Engineer: Our 67-residue minibinder covers a surface made mostly of loops on a bacterial Tox-REase-7 domain-containing protein.

The target is: MINPKQRIPSLSGTAKYRIPDELLHDQKILREIKNVSSQSYTNQLKDFNAWAKQNGYQFILEVRPGAKLSGPLQEAIKNGEIILKYIGQ

The starting binder is: QLSYSEIRRSPAFRRFARDNRRKYRALFRRLLAKHGSSAEAYGFALSELYDDMIDRYQVAEYERLLA

The two are predicted to dock like this:
Amino acid sequence: MINPKQRIPSLSGTAKYRIPDELLHDQKILREIKNVSSQSYTNQLKDFNAWAKQNGYQFILEVRPGAKLSGPLQEAIKNGEIILKYIGQ
Amino acid sequence: QLSYSEIRRSPAFRRFARDNRRKYRALFRRLLAKHGSSAEAYGFALSELYDDMIDRYQVAEYERLLA
């Protein structure tokens, strides 16, 4: 009835697998949408980053405008590993 | 496809969280120790907790739909 989201392996082994919000094969985009006011660089996001790097995908993270991002997450964005976007933009 | 906030408010997720409350309370205590005691650290610990809970909930739902 409902088509499930695609799963990817957890390269860190911290989960059975991960389920990104969008996985667009034609565009090579992995997108995760987080309507949150704070976001740390969690094992989930690390797994999305690692898989995207391994498979030649762009990892786009969308957060609430004004969300506080932890130092390690800011570093991953600054280094170009994660493309930051804001919900509604 | 349900957004992050739609999942957090859903009765099914709240039931999942309740059914696993001992595990997630224990996890949260460990995350607080990892991130520290400041209000900012508390927010990051919550971020990590909910990422884990929602991810595990989504895995459980994925497998139920395939059953």
């Amino acid at each position: 009835m409902i088509n499930p989201k695609q799963r990817i392996p957890s390269l860190s082994g911290t989960a059975k697998y991960r389920i990104p919000d969008e996985l667009l094969h034609d565009q090579k985009i992995l997108r995760e949408i987080k309507n949150v006011s704070s976001q740390s660089y969690t094992n989930q996001l690390k797994d999305f980053n690692a898989w995207a790097k391994q498979n030649g995908y762009q990892f786009i993270l969308e957060v609430r405008p004004g969300a506080k991002l932890s130092g390690p997450l800011q570093e991953a964005i600054k280094n170009g590993e994660i493309i930051l976007k804001y919900i509604g933009q | 496809q349900l957004s992050y906030s739609e999942i957090r408010r859903s009765p099914a997720f709240r039931r999942f969280a309740r059914d696993n409350r001992r595990k997630y309370r224990a996890l949260f205590r460990r995350l607080l120790a990892k991130h520290g005691s400041s209000a900012e650290a508390y927010g990051f610990a919550l971020s990590e907790l909910y990422d884990d809970m929602i991810d595990r909930y989504q895995v459980a739902e994925y497998e139920r739909l395939l059953a």

What does that surface offer?

Analyst: The target presents a largely polar stretch from N35 to T42, basic side chains including K5, R7, K16, R18 and K34, and a packing site at Y17 and I19. The binder's third helix makes most of the contact, helped by its N-terminal end. All structures and binding outcomes here are computational estimates, and none has been measured.

Engineer: Binder Y4 rests on target K34 and V36, F44 lies across the target's S38–S40 and K68–S70 loops, and S47 hydrogen-bonds to target Q39 and S40. Do Y4I, F44K and S47G together reduce affinity?

Analyst: Yes, predicted affinity falls sharply, and no reliable pose emerges. Losing two aromatic rings and putting glycine in a helix could both hurt, but their effects can't be separated.

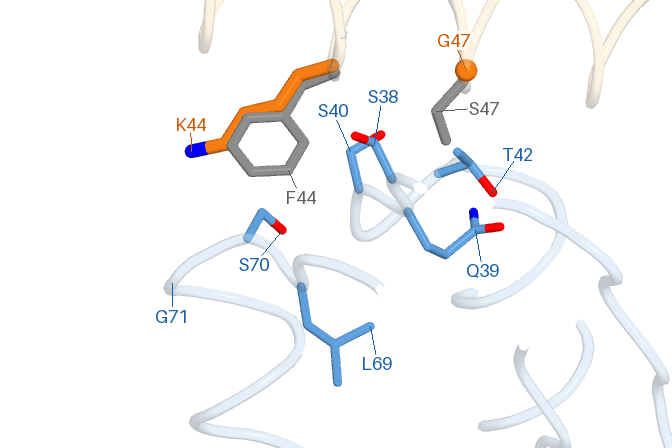
F44K and S47G are laid onto the earlier pose near target S38–S40 and L69, with old side chains gray, new ones orange and target residues blue. Each close-up shows one of several predicted models, with close polar atoms joined by dashes; the text goes by what most predictions agree on, which may be fewer bonds.

Engineer: Binder D55 forms a salt bridge with target R18. Gain, loss or no change from D55K, with Y4N replacing the ring on target K34 and V36?

Analyst: A predicted loss, with the binder's placement uncertain. Lysine may repel target R18, though the missing tyrosine could also matter.

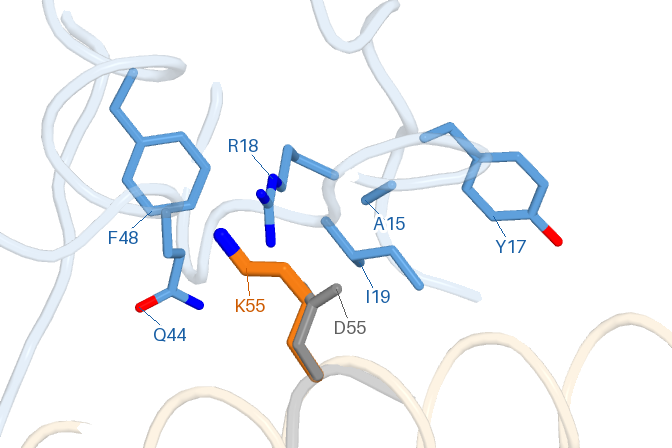
D55K is laid onto the earlier pose near target R18 and Q44.

Engineer: Binder V59 and E63 both touch target Y17, and E63 also pairs with target K16. Would a V59A, E63D variant be preferred over the starting binder?

Analyst: Yes, it is predicted to bind better and becomes the working design. A59 still touches target Y17. D63 keeps the bridge to target K16 and a hydrogen bond to Y17, and adds a bridge to R7. The backbone of binder F44 also gains a hydrogen bond to target S40. The shorter acid may fit better between the basic residues, but neither change is isolated.

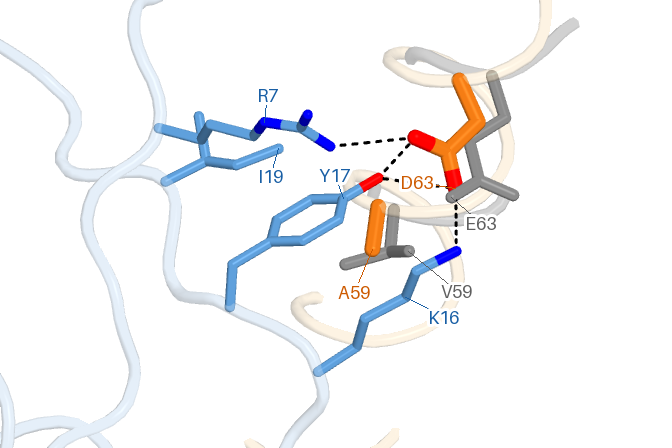
E63D and V59A are shown with target R7, K16 and Y17.

Engineer: Binder S47 now hydrogen-bonds to the backbone and side chain of target S40. What consequence does S47Q alone have?

Analyst: Modelled binding becomes weaker. Q47 lies against target S38 without those bonds, binder F44 loses its bond to target S40, and binder D51 loses contact with target T42. In this setting, the longer side chain seems to find no replacement polar partner.

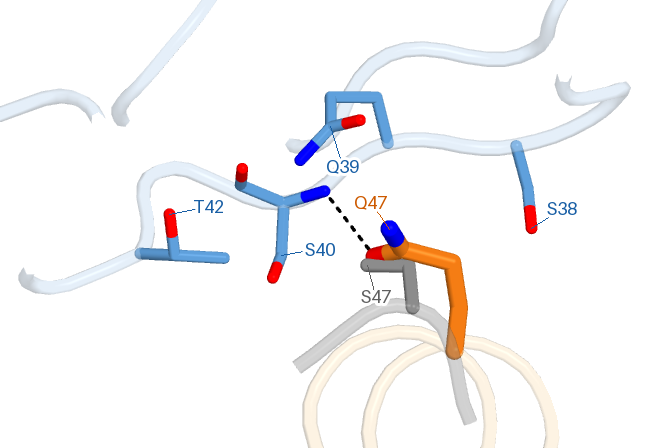
S47Q is shown with target S38, Q39, S40 and T42.

Engineer: Binder L2 grazes target K5, while E48 touches target S40 and T42 and hydrogen-bonds to S40. Would L2F with E48Q strengthen the grip?

Analyst: No, the predicted grip weakens. F2 bonds to target K5 through its backbone, while Q48 keeps the packing but drops the hydrogen bond. A neutral amide may be a poorer partner for target S40, although the phenylalanine could share the blame.

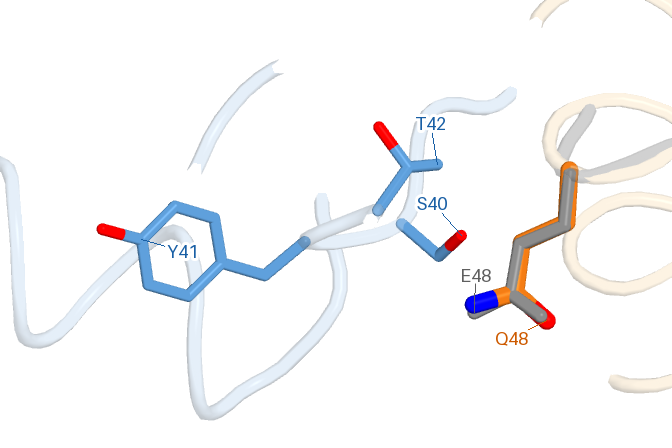
E48Q is shown with target S40, Y41 and T42.

Engineer: Binder E40 leans on target K68, S47 bonds to target S40, and R56 has no lasting partner. Is an E40D, S47Q, R56D variant worth pursuing?

Analyst: No, it is expected to bind worse. Its pose is too uncertain for contacts to explain why.

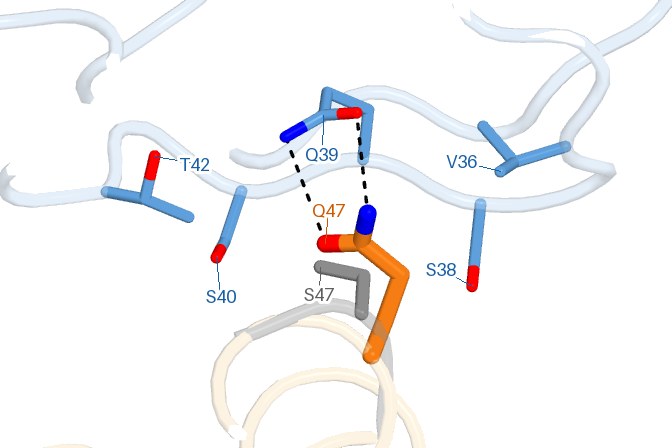
S47Q is shown with target V36 and S38–S40.

Engineer: Binder Y4 still sits on target K34 and V36, S47 on target S40, and A59 on target Y17. Do Y4R, S47Q and A59V reduce affinity?

Analyst: No, computed affinity rises, and this becomes the working design. R4 forms a salt bridge with target E32, despite lying near the positive target K34. Q47 now packs along target V36, S38 and Q39 and hydrogen-bonds to Q39 and the S40 backbone. The restored V59 touches target K16 and Y17, and binder R56 reaches the backbone of target T14. The binder's F44 and D51 suffer the same losses as with S47Q alone. Glutamine's value therefore seems to depend on its companions, and no single change earns the credit.

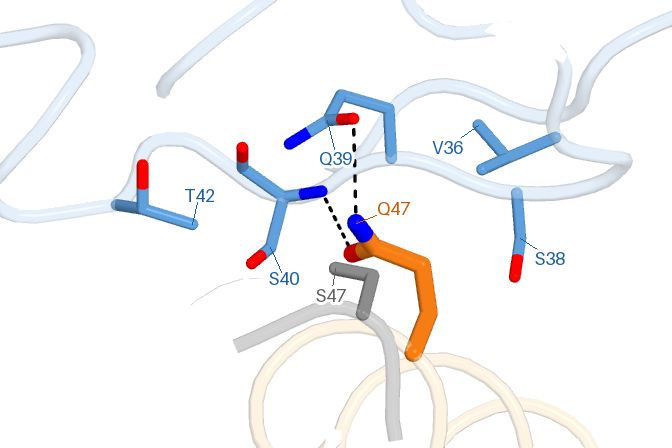
S47Q is shown beside target V36, S38, Q39 and S40.

Engineer: Binder Q47 holds that loop, D55 engages target R18 and Q44, and L66 just brushes target R7. Gain, loss or no change from Q47R, D55M and L66V?

Analyst: A large predicted loss, without a dependable pose. Methionine cannot make the salt bridge, and arginine may be too long for the loop, but both explanations are conjecture.

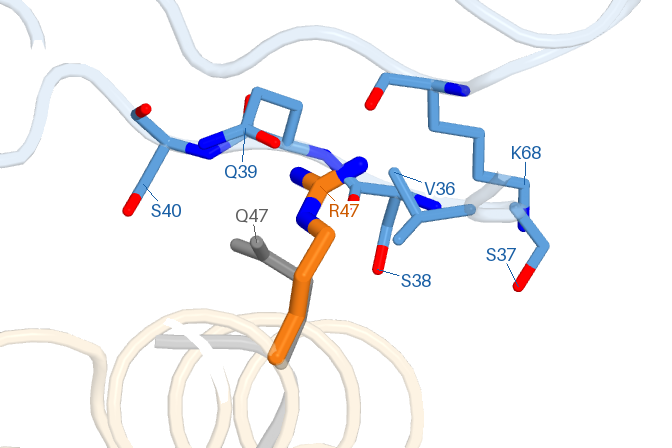
Q47R is laid onto the earlier pose near target V36–S40 and K68.

Engineer: Binder R22 makes no regular contact, Q47 bonds to target Q39 and S40, and V59 lies on target K16 and Y17. Would R22D, Q47E and V59E be preferred over the working design?

Analyst: No, the working design is predicted to bind better. E59 adds a bond to the target K16 backbone and D22 stays unengaged, but E47 loses both hydrogen bonds. Binder R56 and Y62 also lose their bonds to the target backbone, and R56 approaches the like-charged target R18. One possible factor is that glutamate, unlike glutamine, has no side-chain hydrogen-bond donor.

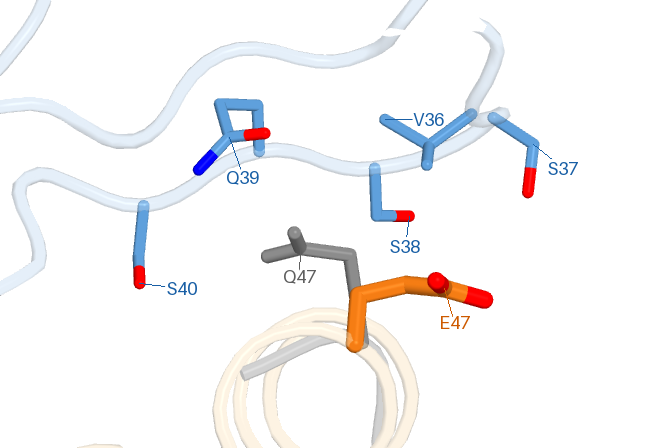
Q47E is shown with target V36–S40.

Engineer: Binder D55 bridges to target R18 and hydrogen-bonds to target Q44. What consequence does D55E have?

Analyst: Predicted binding becomes weaker. E55 keeps both partners, but binder Q47 loses its bond to the target S40 backbone. The extra methylene may nudge the helix, so length seems to matter even when charge is preserved.

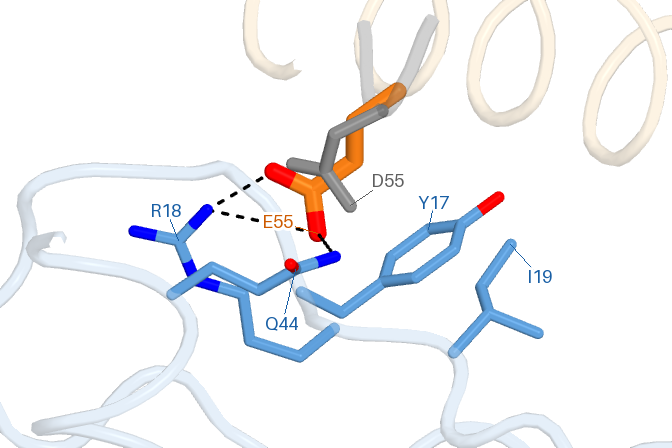
D55E is shown with target R18 and Q44.

Engineer: Binder F44 spans two target loops, D51 pairs with target K34, and Q58 skims target K5 and I19. Would F44Y, D51Q and Q58Y strengthen the grip?

Analyst: No, the modelled grip is far weaker. Y44 hydrogen-bonds to the backbone of target L69 and S70, Q51 to target Q39, and Y58 to target K5. However, the salt bridge to target K34 is gone. Binder R4 gains a bridge to target D21 but nears target K5, and binder K34 nears target K46. The new bonds may not make up for poorer charge matching.

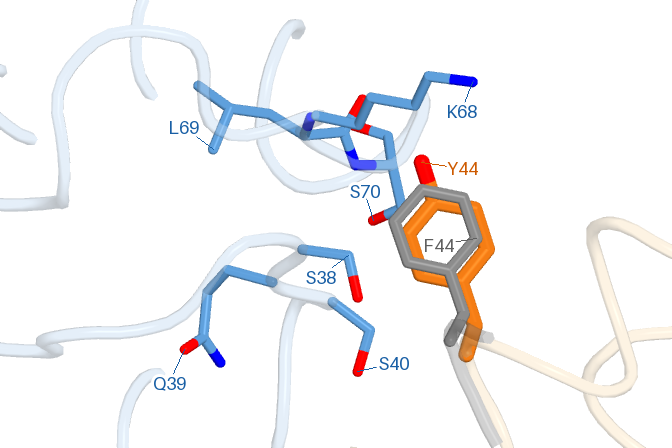
F44Y is shown with target S38–S40 and K68–S70.

Engineer: Binder R4 pairs with target E32, while Y62 nestles against target R7, Y17 and I19 and bonds to the K5 backbone. Is an R4H, Y62F variant worth pursuing?

Analyst: No, it is predicted to bind much worse and cannot be placed reliably. Histidine is mostly neutral and phenylalanine lacks the hydroxyl, so both polar links may be lost.

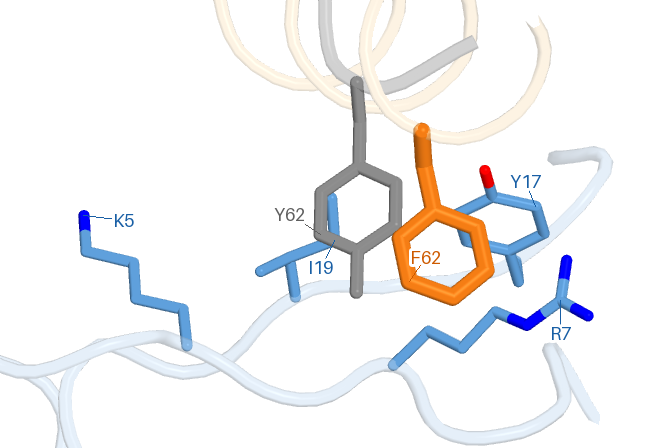
Y62F is shown with target K5, R7, Y17 and I19.

Engineer: With binder F44 across both target loops, D51 on target K34 and L66 hardly reaching target R7, do F44Y, D51G and L66I reduce affinity?

Analyst: Yes, computed affinity drops steeply. Y44 lacks the contacts with target K68 and L69, G51 holds nothing, and I66 remains marginal. Both variants that remove D51 fare very poorly, which suggests its bridge matters, but both also carry F44Y.

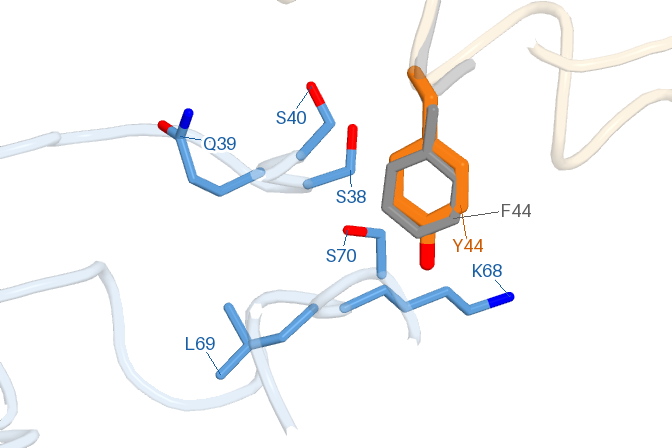
F44Y is shown beside target S38, Q39, K68, L69 and S70.

Engineer: Binder S5 has no consistent contact in the working design. Gain, loss or no change from S5D?

Analyst: A predicted gain, and it joins the working design. D5 touches and hydrogen-bonds to target N35. Binder Q1 settles on target P4, and Q1 and L2 both bond to target K5, though binder R56 releases target T14. Aspartate is a good acceptor for an asparagine amide and may help anchor the binder's N-terminus.

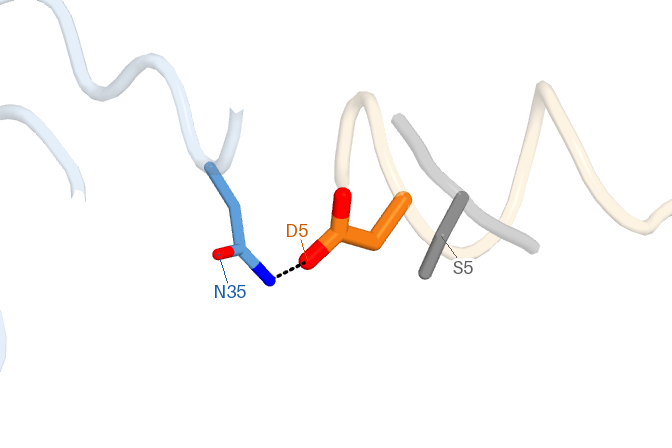
S5D is shown with target N35.

Engineer: Binder R4 bridges to target E32 while sitting near target K34. Would R4S be preferred over the working design?

Analyst: No, the working design is expected to bind far better. S4 finds no stable partner. This single change suggests that the salt bridge outweighs any repulsion from the lysine.

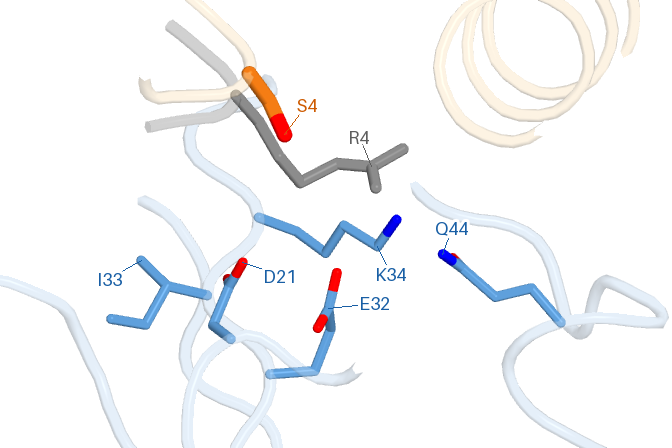
R4S is shown with target D21, E32 and K34.

Engineer: Binder E48 bonds to target S40 and touches T42, and Y62 contacts target K5, R7, Y17 and I19. What consequence do E48K and Y62E have?

Analyst: Predicted binding becomes much weaker, with no trustworthy pose. Reversing one charge and removing a well-packed ring could each contribute.

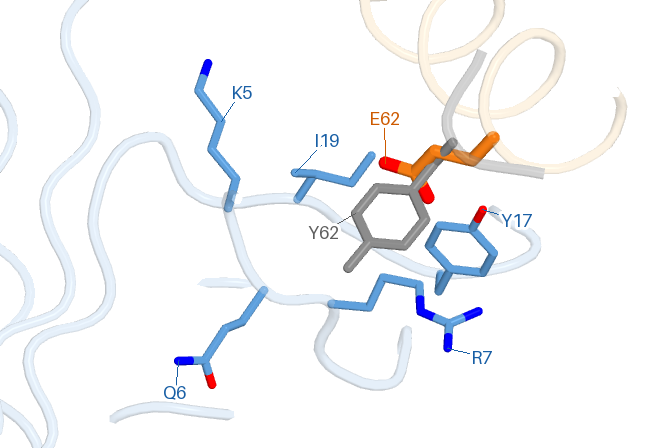
Y62E is laid onto the earlier pose near target K5, R7, Y17 and I19.

Engineer: Which design comes out best overall?

Analyst: The one carrying Y4R, S5D, S47Q and E63D, with valine back at 59. Its interface is modelled with confidence, and it is predicted to bind far better than the start.

Its sequence is: QLSRDEIRRSPAFRRFARDNRRKYRALFRRLLAKHGSSAEAYGFALQELYDDMIDRYQVAEYDRLLA

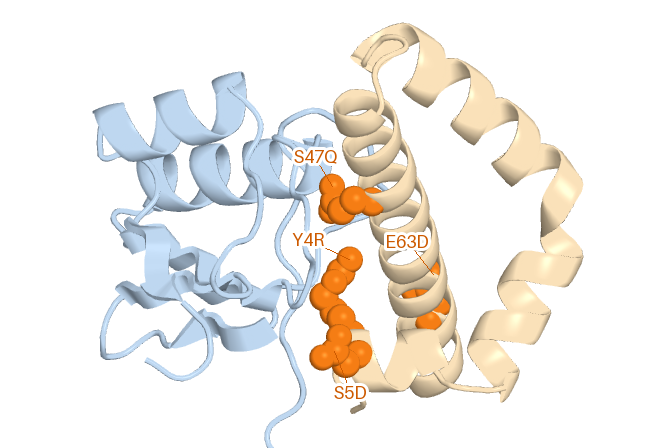
The whole final complex shows the target in pale blue and the binder in pale orange, with Y4R, S5D, S47Q and E63D as orange spheres.

Engineer: So what does this target want from a binder?

Analyst: Near the binder's N-terminus, the predictions favor arginine at 4 for target E32 and aspartate at 5 for target N35. On the third helix, they favor aspartate over glutamate at 55 for target R18 and Q44. Single changes support those choices.

With less certainty, they favor phenylalanine at 44 across the two target loops, tyrosine at 62 against target R7, Y17 and I19, and acids at 48, 51 and 63 for target S40, K34 and K16 respectively. A small hydrophobic residue at 59 suits target Y17. Glutamine at 47 is favored only in a combination where it hydrogen-bonds to target Q39 and S40.

They argue against neutralizing or reversing those acids, replacing the rings at 44 and 62 with charged residues, and giving up salt bridges in exchange for extra hydrogen bonds.